Engineer: The target is a PE domain-containing protein from Cellulomonas, possibly just one domain of it: MNGFEVAYDALAHGARGHDALAAETRSAQRALAGARLPEGALGKLPQSQEIAATFAGQYTAVETGLDGLVRAFEQIGTGLGLTIETYRDGDTAVADAFRVGER

The starting design is a 74-residue minibinder: SDKEEVEEIKREAESVLEILEKLAEKVKDKSPEGEKIVEEAIDLVRKVRDAASRHPPDEDSPDLLLALLIAAFN

Where do they meet?

Analyst: Along a largely hydrophobic surface of target helices and a loop. Binder helix 1 runs along the target from Leu21 to Gly34, helix 2 covers Phe55 to Leu66, and helix 3 spans Leu42 to Gln58. All structures and binding changes here are computed predictions, not observations.

Engineer: Is the mutant with alanine in place of Val38 and isoleucine in place of Leu66 a stronger or weaker binder than the starting design?

Analyst: Weaker, by prediction. Binder Val38, in helix 2, grazes target Leu66 and Leu69, while binder Leu66, in helix 3, rests on target Leu42, Gln47, Ser48 and Ile51. The mutant cannot be placed reliably, and neither mutation can be blamed alone.

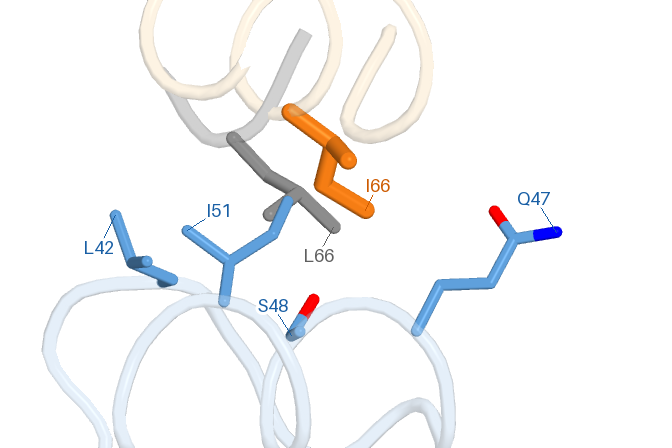
Isoleucine in place of binder Leu66 near target Leu42, Gln47, Ser48 and Ile51, with the old side chain gray, the new orange and target residues blue. Throughout, dashed lines are the polar contacts of just the one model drawn; only those that persist from model to model count as bonds in the text.

Engineer: Does serine in place of Pro62 reduce affinity?

Analyst: No, predicted affinity seems steady. In helix 3, proline's contact with target Leu42 gives way to a light touch on Ala41, suggesting it contributes little. The parent sequence, our best so far, stays unchanged.

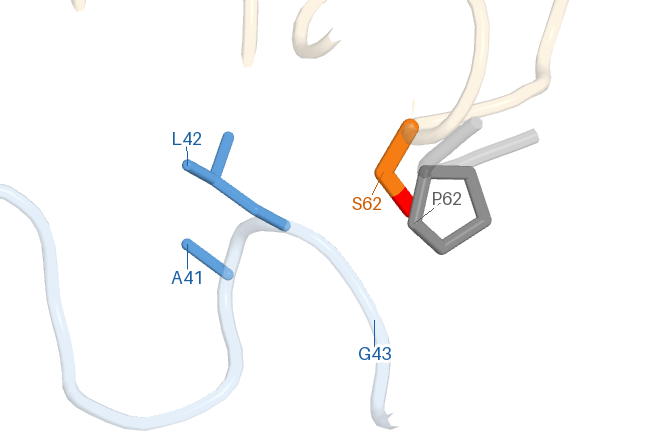
Serine in place of Pro62, with target Ala41, Leu42 and Gly43.

Engineer: Which way does tyrosine in place of Ile19 shift affinity?

Analyst: Downward; predicted affinity drops. Ile19 in helix 1 sits against target Ala28, and the mutant has no dependable pose. The helices may lie too close there to admit an aromatic ring.

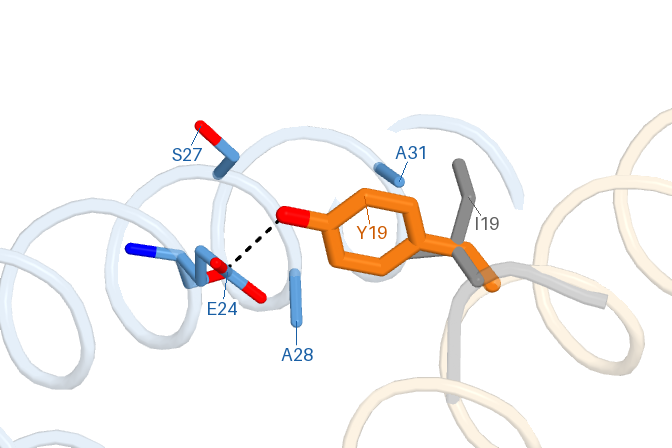
Tyrosine in place of Ile19, with target Glu24, Ser27, Ala28 and Ala31.

Engineer: True or false: serine in place of Ile37 and histidine in place of Lys47 would boost affinity.

Analyst: False; computed affinity goes down. In helix 2, Ile37 covers target Gly65 and Leu66, while Lys47 only brushes Gln58. No convincing complex emerges. Small, polar serine may leave the hollow at the glycine unfilled, though histidine could also contribute.

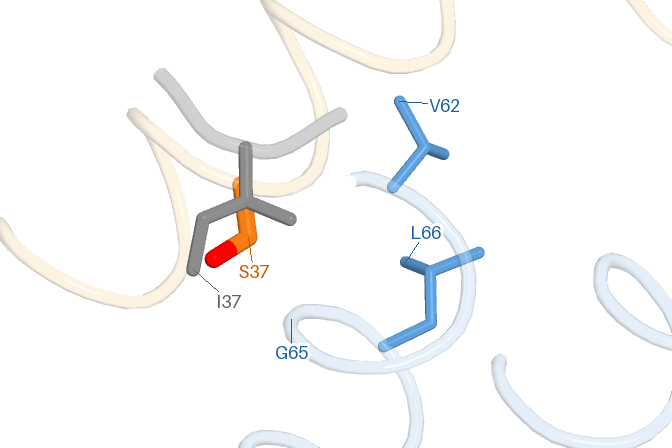
Serine in place of Ile37, with target Val62, Gly65 and Leu66.

Engineer: With methionine in place of Asp63, what is the direction of any change?

Analyst: Downward: modelled binding deteriorates. Asp63 in helix 3 hardly reaches target Leu42 and Leu45, and the mutant's placement is uncertain, so the contacts don't explain the loss.

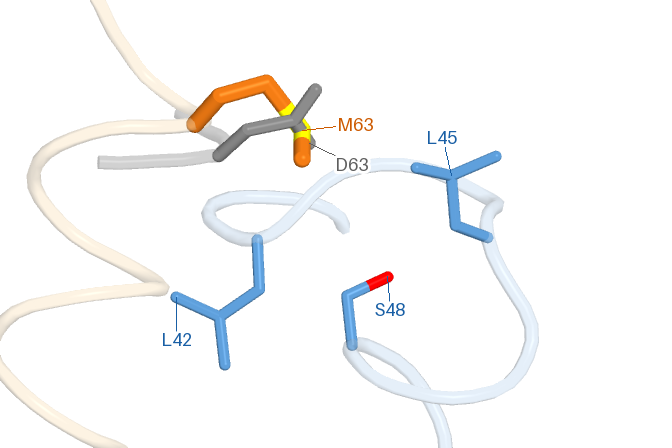
Methionine in place of Asp63, with target Leu42, Leu45 and Ser48.

Engineer: Weaker or stronger: glutamate in place of Asp63 and aspartate in place of Phe73?

Analyst: Stronger, by prediction, and this becomes the parent sequence. Binder Phe73 lies on target Thr54, Phe55 and Gln58, whereas neither new helix 3 residue keeps a lasting contact. The binder shifts: its Ile9 reaches target Pro38, Val48 reaches Tyr59 and Leu65 reaches Ser48, while its Leu66 and Leu69 leave target Leu42. The gain may come from this reseating.

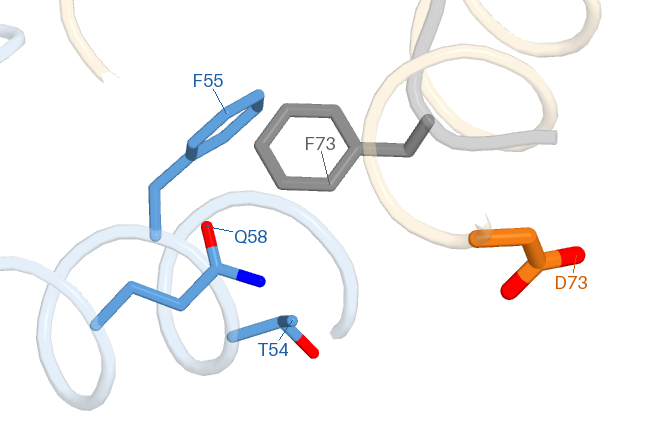
Aspartate in place of binder Phe73, with target Thr54, Phe55 and Gln58.

Engineer: Is the mutant with isoleucine in place of Leu23 and methionine in place of Leu69 stronger or weaker than the parent sequence?

Analyst: Weaker, as modelled. Binder Leu23 in helix 1 meets target Glu24 and Thr25, and binder Leu69 in helix 3 meets target Ile51. Both replacements are hydrophobic, yet no reliable pose results, so shape may matter at either position.

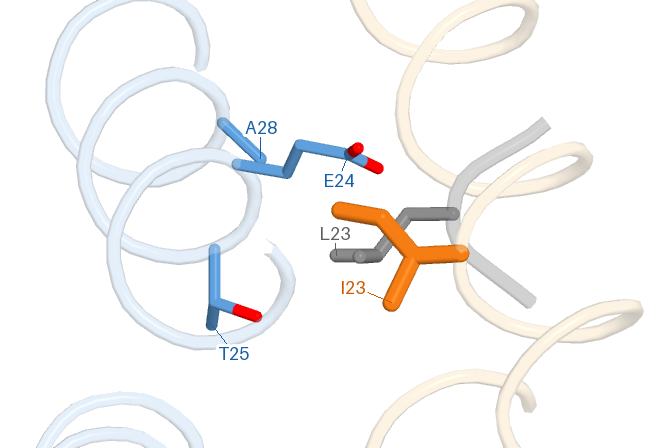
Isoleucine in place of Leu23, with target Glu24, Thr25 and Ala28.

Engineer: Does phenylalanine back in place of Asp73 reduce affinity?

Analyst: Yes, predicted affinity seems to decrease. The ring regains target Phe55, but the binder shifts, and its Ile9, Val48 and Leu65 lose their recently gained contacts. Since Glu63 remains, this isolates a benefit of Asp73, perhaps because the ring obstructs a better overall fit.

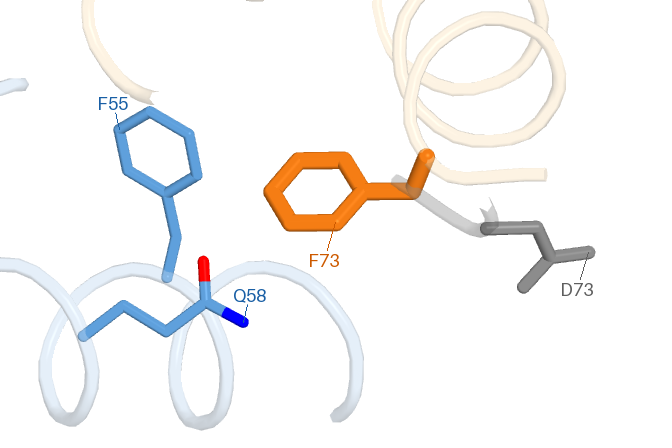
Phenylalanine in place of Asp73, with target Phe55 and Gln58 and the old binder laid onto the new pose.

Engineer: Predict how leucine in place of Pro62 shifts affinity.

Analyst: Upward; predicted affinity rises sharply, and the mutation is kept. Proline has no stable contact in this parent sequence, whereas leucine nestles among target Leu42, Leu45, Gln47, Ser48 and Ile51, probably burying hydrophobic surface. Binder Lys47 also gains a hydrogen bond to target Gln58, and binder Ala51 reaches target Phe55.

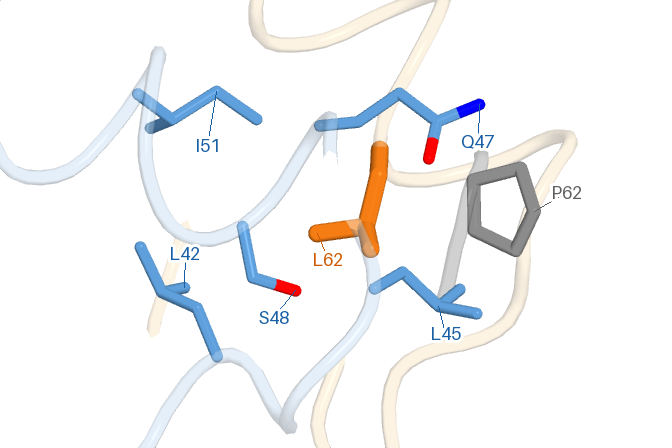
Leucine in place of Pro62, with target Leu42, Leu45, Gln47, Ser48 and Ile51 and the old binder laid onto the new pose.

Engineer: True or false: phenylalanine in place of Leu65 would boost affinity.

Analyst: False; computed affinity falls steeply. Leu65 in helix 3 presses against target Ile51, but the ring only skims Leu42. Hydrogen bonds from binder Lys47 and Glu59 to target Gln58 and Gln47 also disappear. The rigid ring probably fits this space poorly.

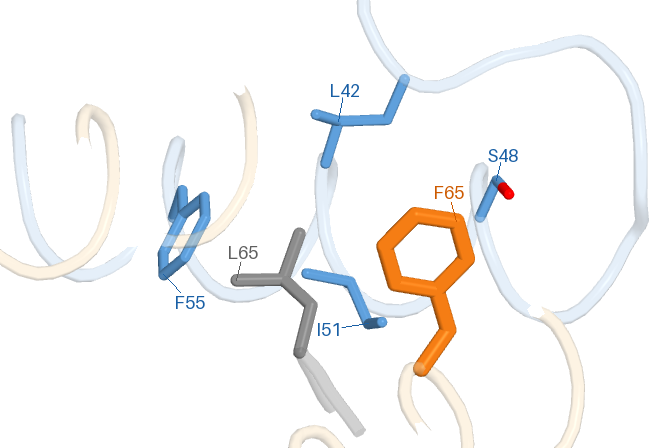
Phenylalanine in place of Leu65, with target Leu42, Ser48, Ile51 and Phe55.

Engineer: With tryptophan in place of Ile9, which way does binding move, if at all?

Analyst: Upward: modelled binding improves, and Trp9 joins the parent sequence. Isoleucine, in helix 1, touches target Arg36 and Pro38. Tryptophan spreads across the target loop from Ala35 to Pro38 and hydrogen-bonds to the backbone of Ala35 and Arg36. A broad ring bearing a hydrogen-bond donor plausibly suits a loop with exposed backbone.

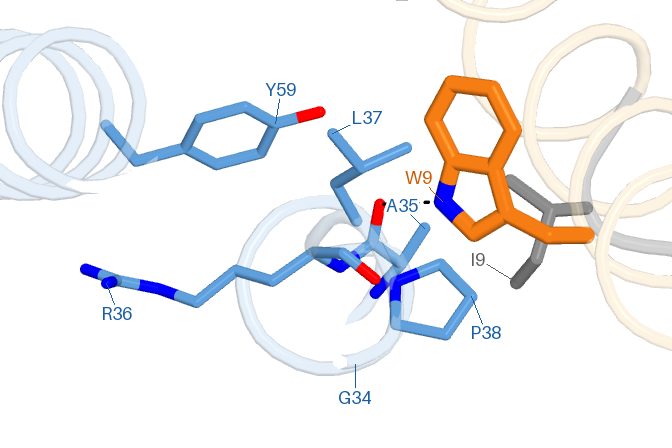
Tryptophan in place of Ile9, with target Gly34 through Pro38 and Tyr59.

Engineer: Weaker or stronger: methionine in place of Leu65?

Analyst: Neither, by prediction, so leucine stays. Both contact target Ile51, suggesting that a flexible hydrophobic chain fits where phenylalanine does not.

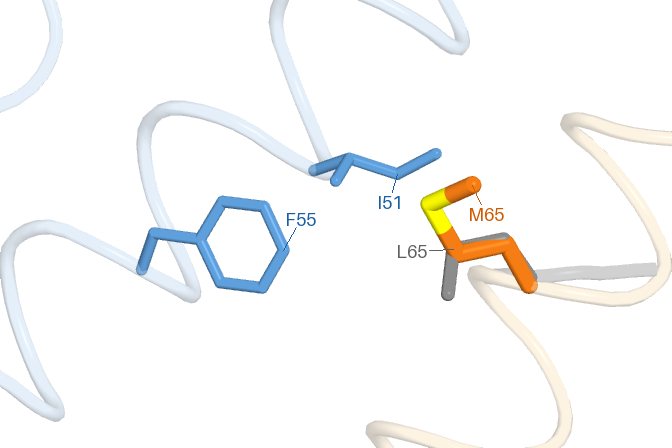
Methionine in place of Leu65, with target Ile51 and Phe55.

Engineer: Does lysine in place of Glu63 make a stronger or weaker binder?

Analyst: Neither; it is predicted to be about on par, and Glu63 stays. Lysine still lies against target Gln47 but lacks glutamate's hydrogen bond to it, so that bond appears to add little.

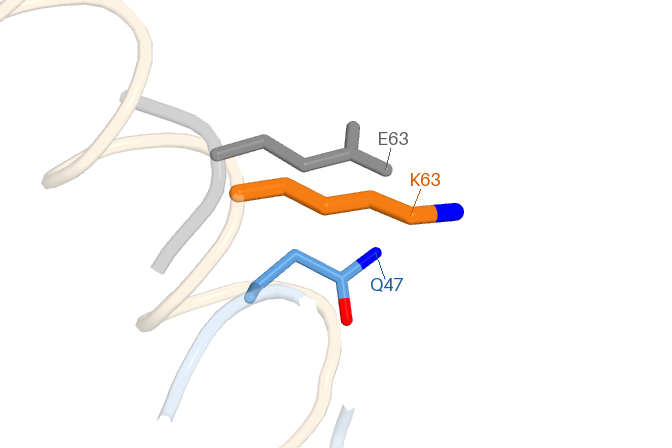
Lysine in place of Glu63, with target Gln47.

Engineer: Do phenylalanine in place of Gly34 and leucine in place of Glu40 reduce affinity?

Analyst: Yes, computed affinity seems to decrease. Both sit in helix 2. Glycine scarcely meets target Leu69, whereas the ring contacts target Leu69, Ala72 and Phe73. Position 40 only grazes target Val62 either way. Binder Ser31 loses target Phe73, which may reflect crowding, but the mutations' effects cannot be separated.

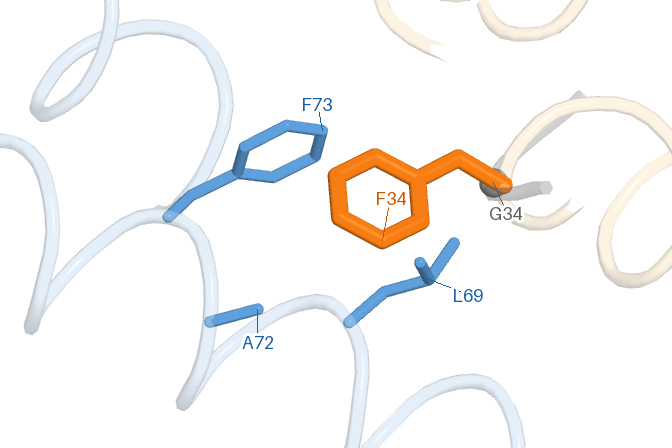
Phenylalanine in place of binder Gly34, with target Leu69, Ala72 and Phe73.

Engineer: Predict the direction for serine in place of Leu62 and aspartate in place of Leu69.

Analyst: Upward; predicted affinity rises, and both carry forward. Serine gives up target Leu45, Ser48 and Ile51, while aspartate keeps Ile51 but loses Thr54 and Phe55. Meanwhile, binder loop residue His55 gains a hydrogen bond to target Leu42's backbone, binder Pro57 reaches target Ala41, and binder Leu65 now covers the patch Leu62 vacates. That rearrangement may outweigh the lost packing, though neither mutation earns the credit alone.

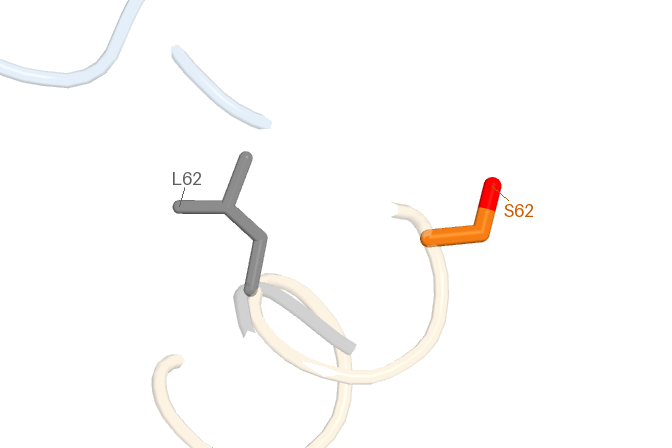
Serine in place of Leu62, with the old binder laid onto the new pose and no target residue close enough to draw.

Engineer: True or false: isoleucine in place of Trp9 and glycine in place of Leu66 would boost affinity.

Analyst: False; expected affinity goes far down. Isoleucine merely brushes target Leu37, losing tryptophan's packing and hydrogen bonds, and binder Lys47 leaves target Phe55 and Gln58. Binder position 66 has no lasting contact either way, but glycine could destabilize helix 3.

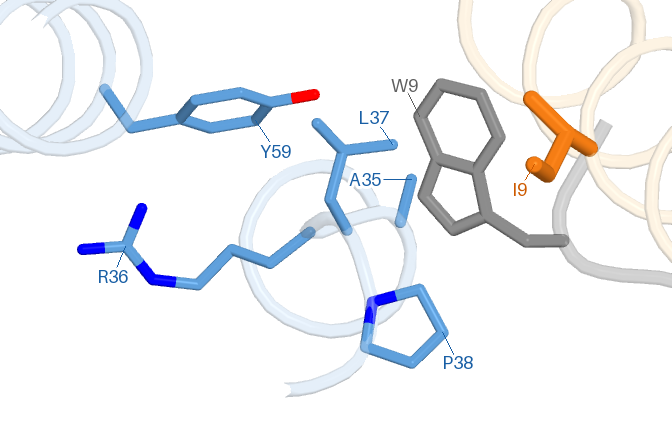
Isoleucine in place of Trp9, with target Ala35 through Pro38 and Tyr59.

Engineer: For isoleucine in place of Trp9 with phenylalanine in place of Leu65, what is the direction of any change?

Analyst: Downward: modelled binding deteriorates greatly. Isoleucine retains only target Leu37, and phenylalanine loses leucine's hold on target Leu45, Gln47, Ser48 and Ile51. Each residue also fares worse in an earlier single comparison, so both probably contribute.

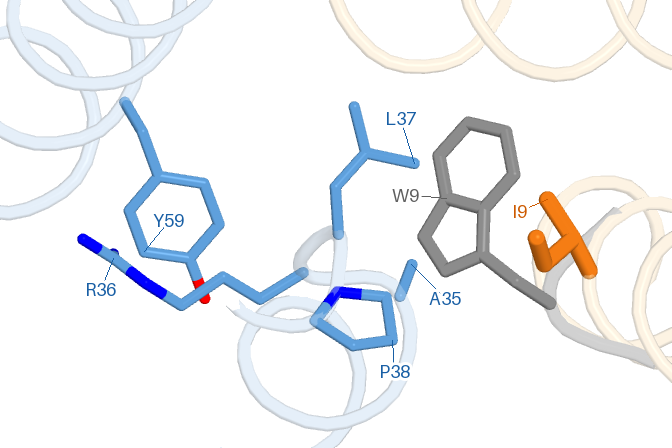
Isoleucine in place of Trp9, beside target Ala35, Arg36, Leu37, Pro38 and Tyr59.

Engineer: Weaker or stronger: serine in place of Glu12 and valine in place of Asp60?

Analyst: Neither, by prediction, so the parent sequence stands. Position 12 in helix 1 trades a faint touch on target Gly34 for one on Ala35. Loop position 60 loosens its contact with target Leu45, and binder Lys47 loses its hydrogen bond to target Gln58, apparently at little net cost.

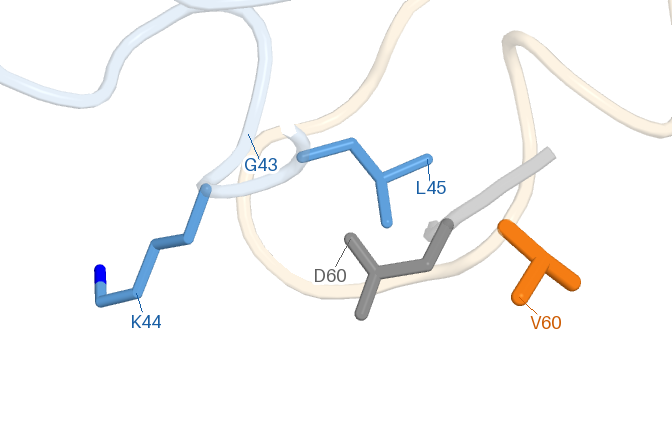
Valine in place of Asp60, with target Gly43, Lys44 and Leu45.

Engineer: Which design comes out best overall?

Analyst: The one carrying Trp9, Ser62, Glu63, Asp69 and Asp73, predicted to bind far better than the start: SDKEEVEEWKREAESVLEILEKLAEKVKDKSPEGEKIVEEAIDLVRKVRDAASRHPPDEDSSELLLALDIAADN

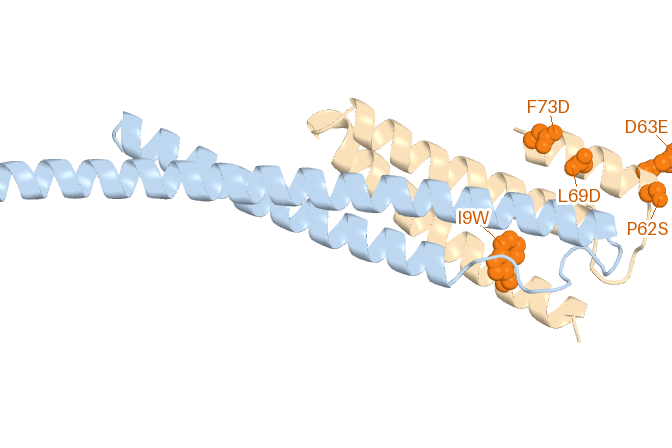
The final complex, with the target pale blue, the binder pale orange and side chains that differ from the start as orange spheres.

Engineer: What does this target want from a binder?

Analyst: The predictions favor tryptophan at binder position 9, covering the target's Ala35 to Pro38 loop and bonding to its backbone. At 65 they favor leucine or methionine against target Ile51. They also support keeping the binder's aliphatic Ile19, Leu23 and Ile37 against target Ala28, Thr25 and Gly65 respectively, although the evidence for the latter two comes from paired mutations. Binder Leu44, Lys47 and Val48 cover the surface around target Phe55 and Gln58.

In helix 3, overall fit seems to matter more than any one contact. Aspartate is favored over phenylalanine at 73, and although leucine at 62 helps greatly, serine there paired with Asp69 does better still. The predictions argue against tyrosine at 19, phenylalanine at 65 and methionine at 63, and against assuming that extra hydrophobic contact always helps.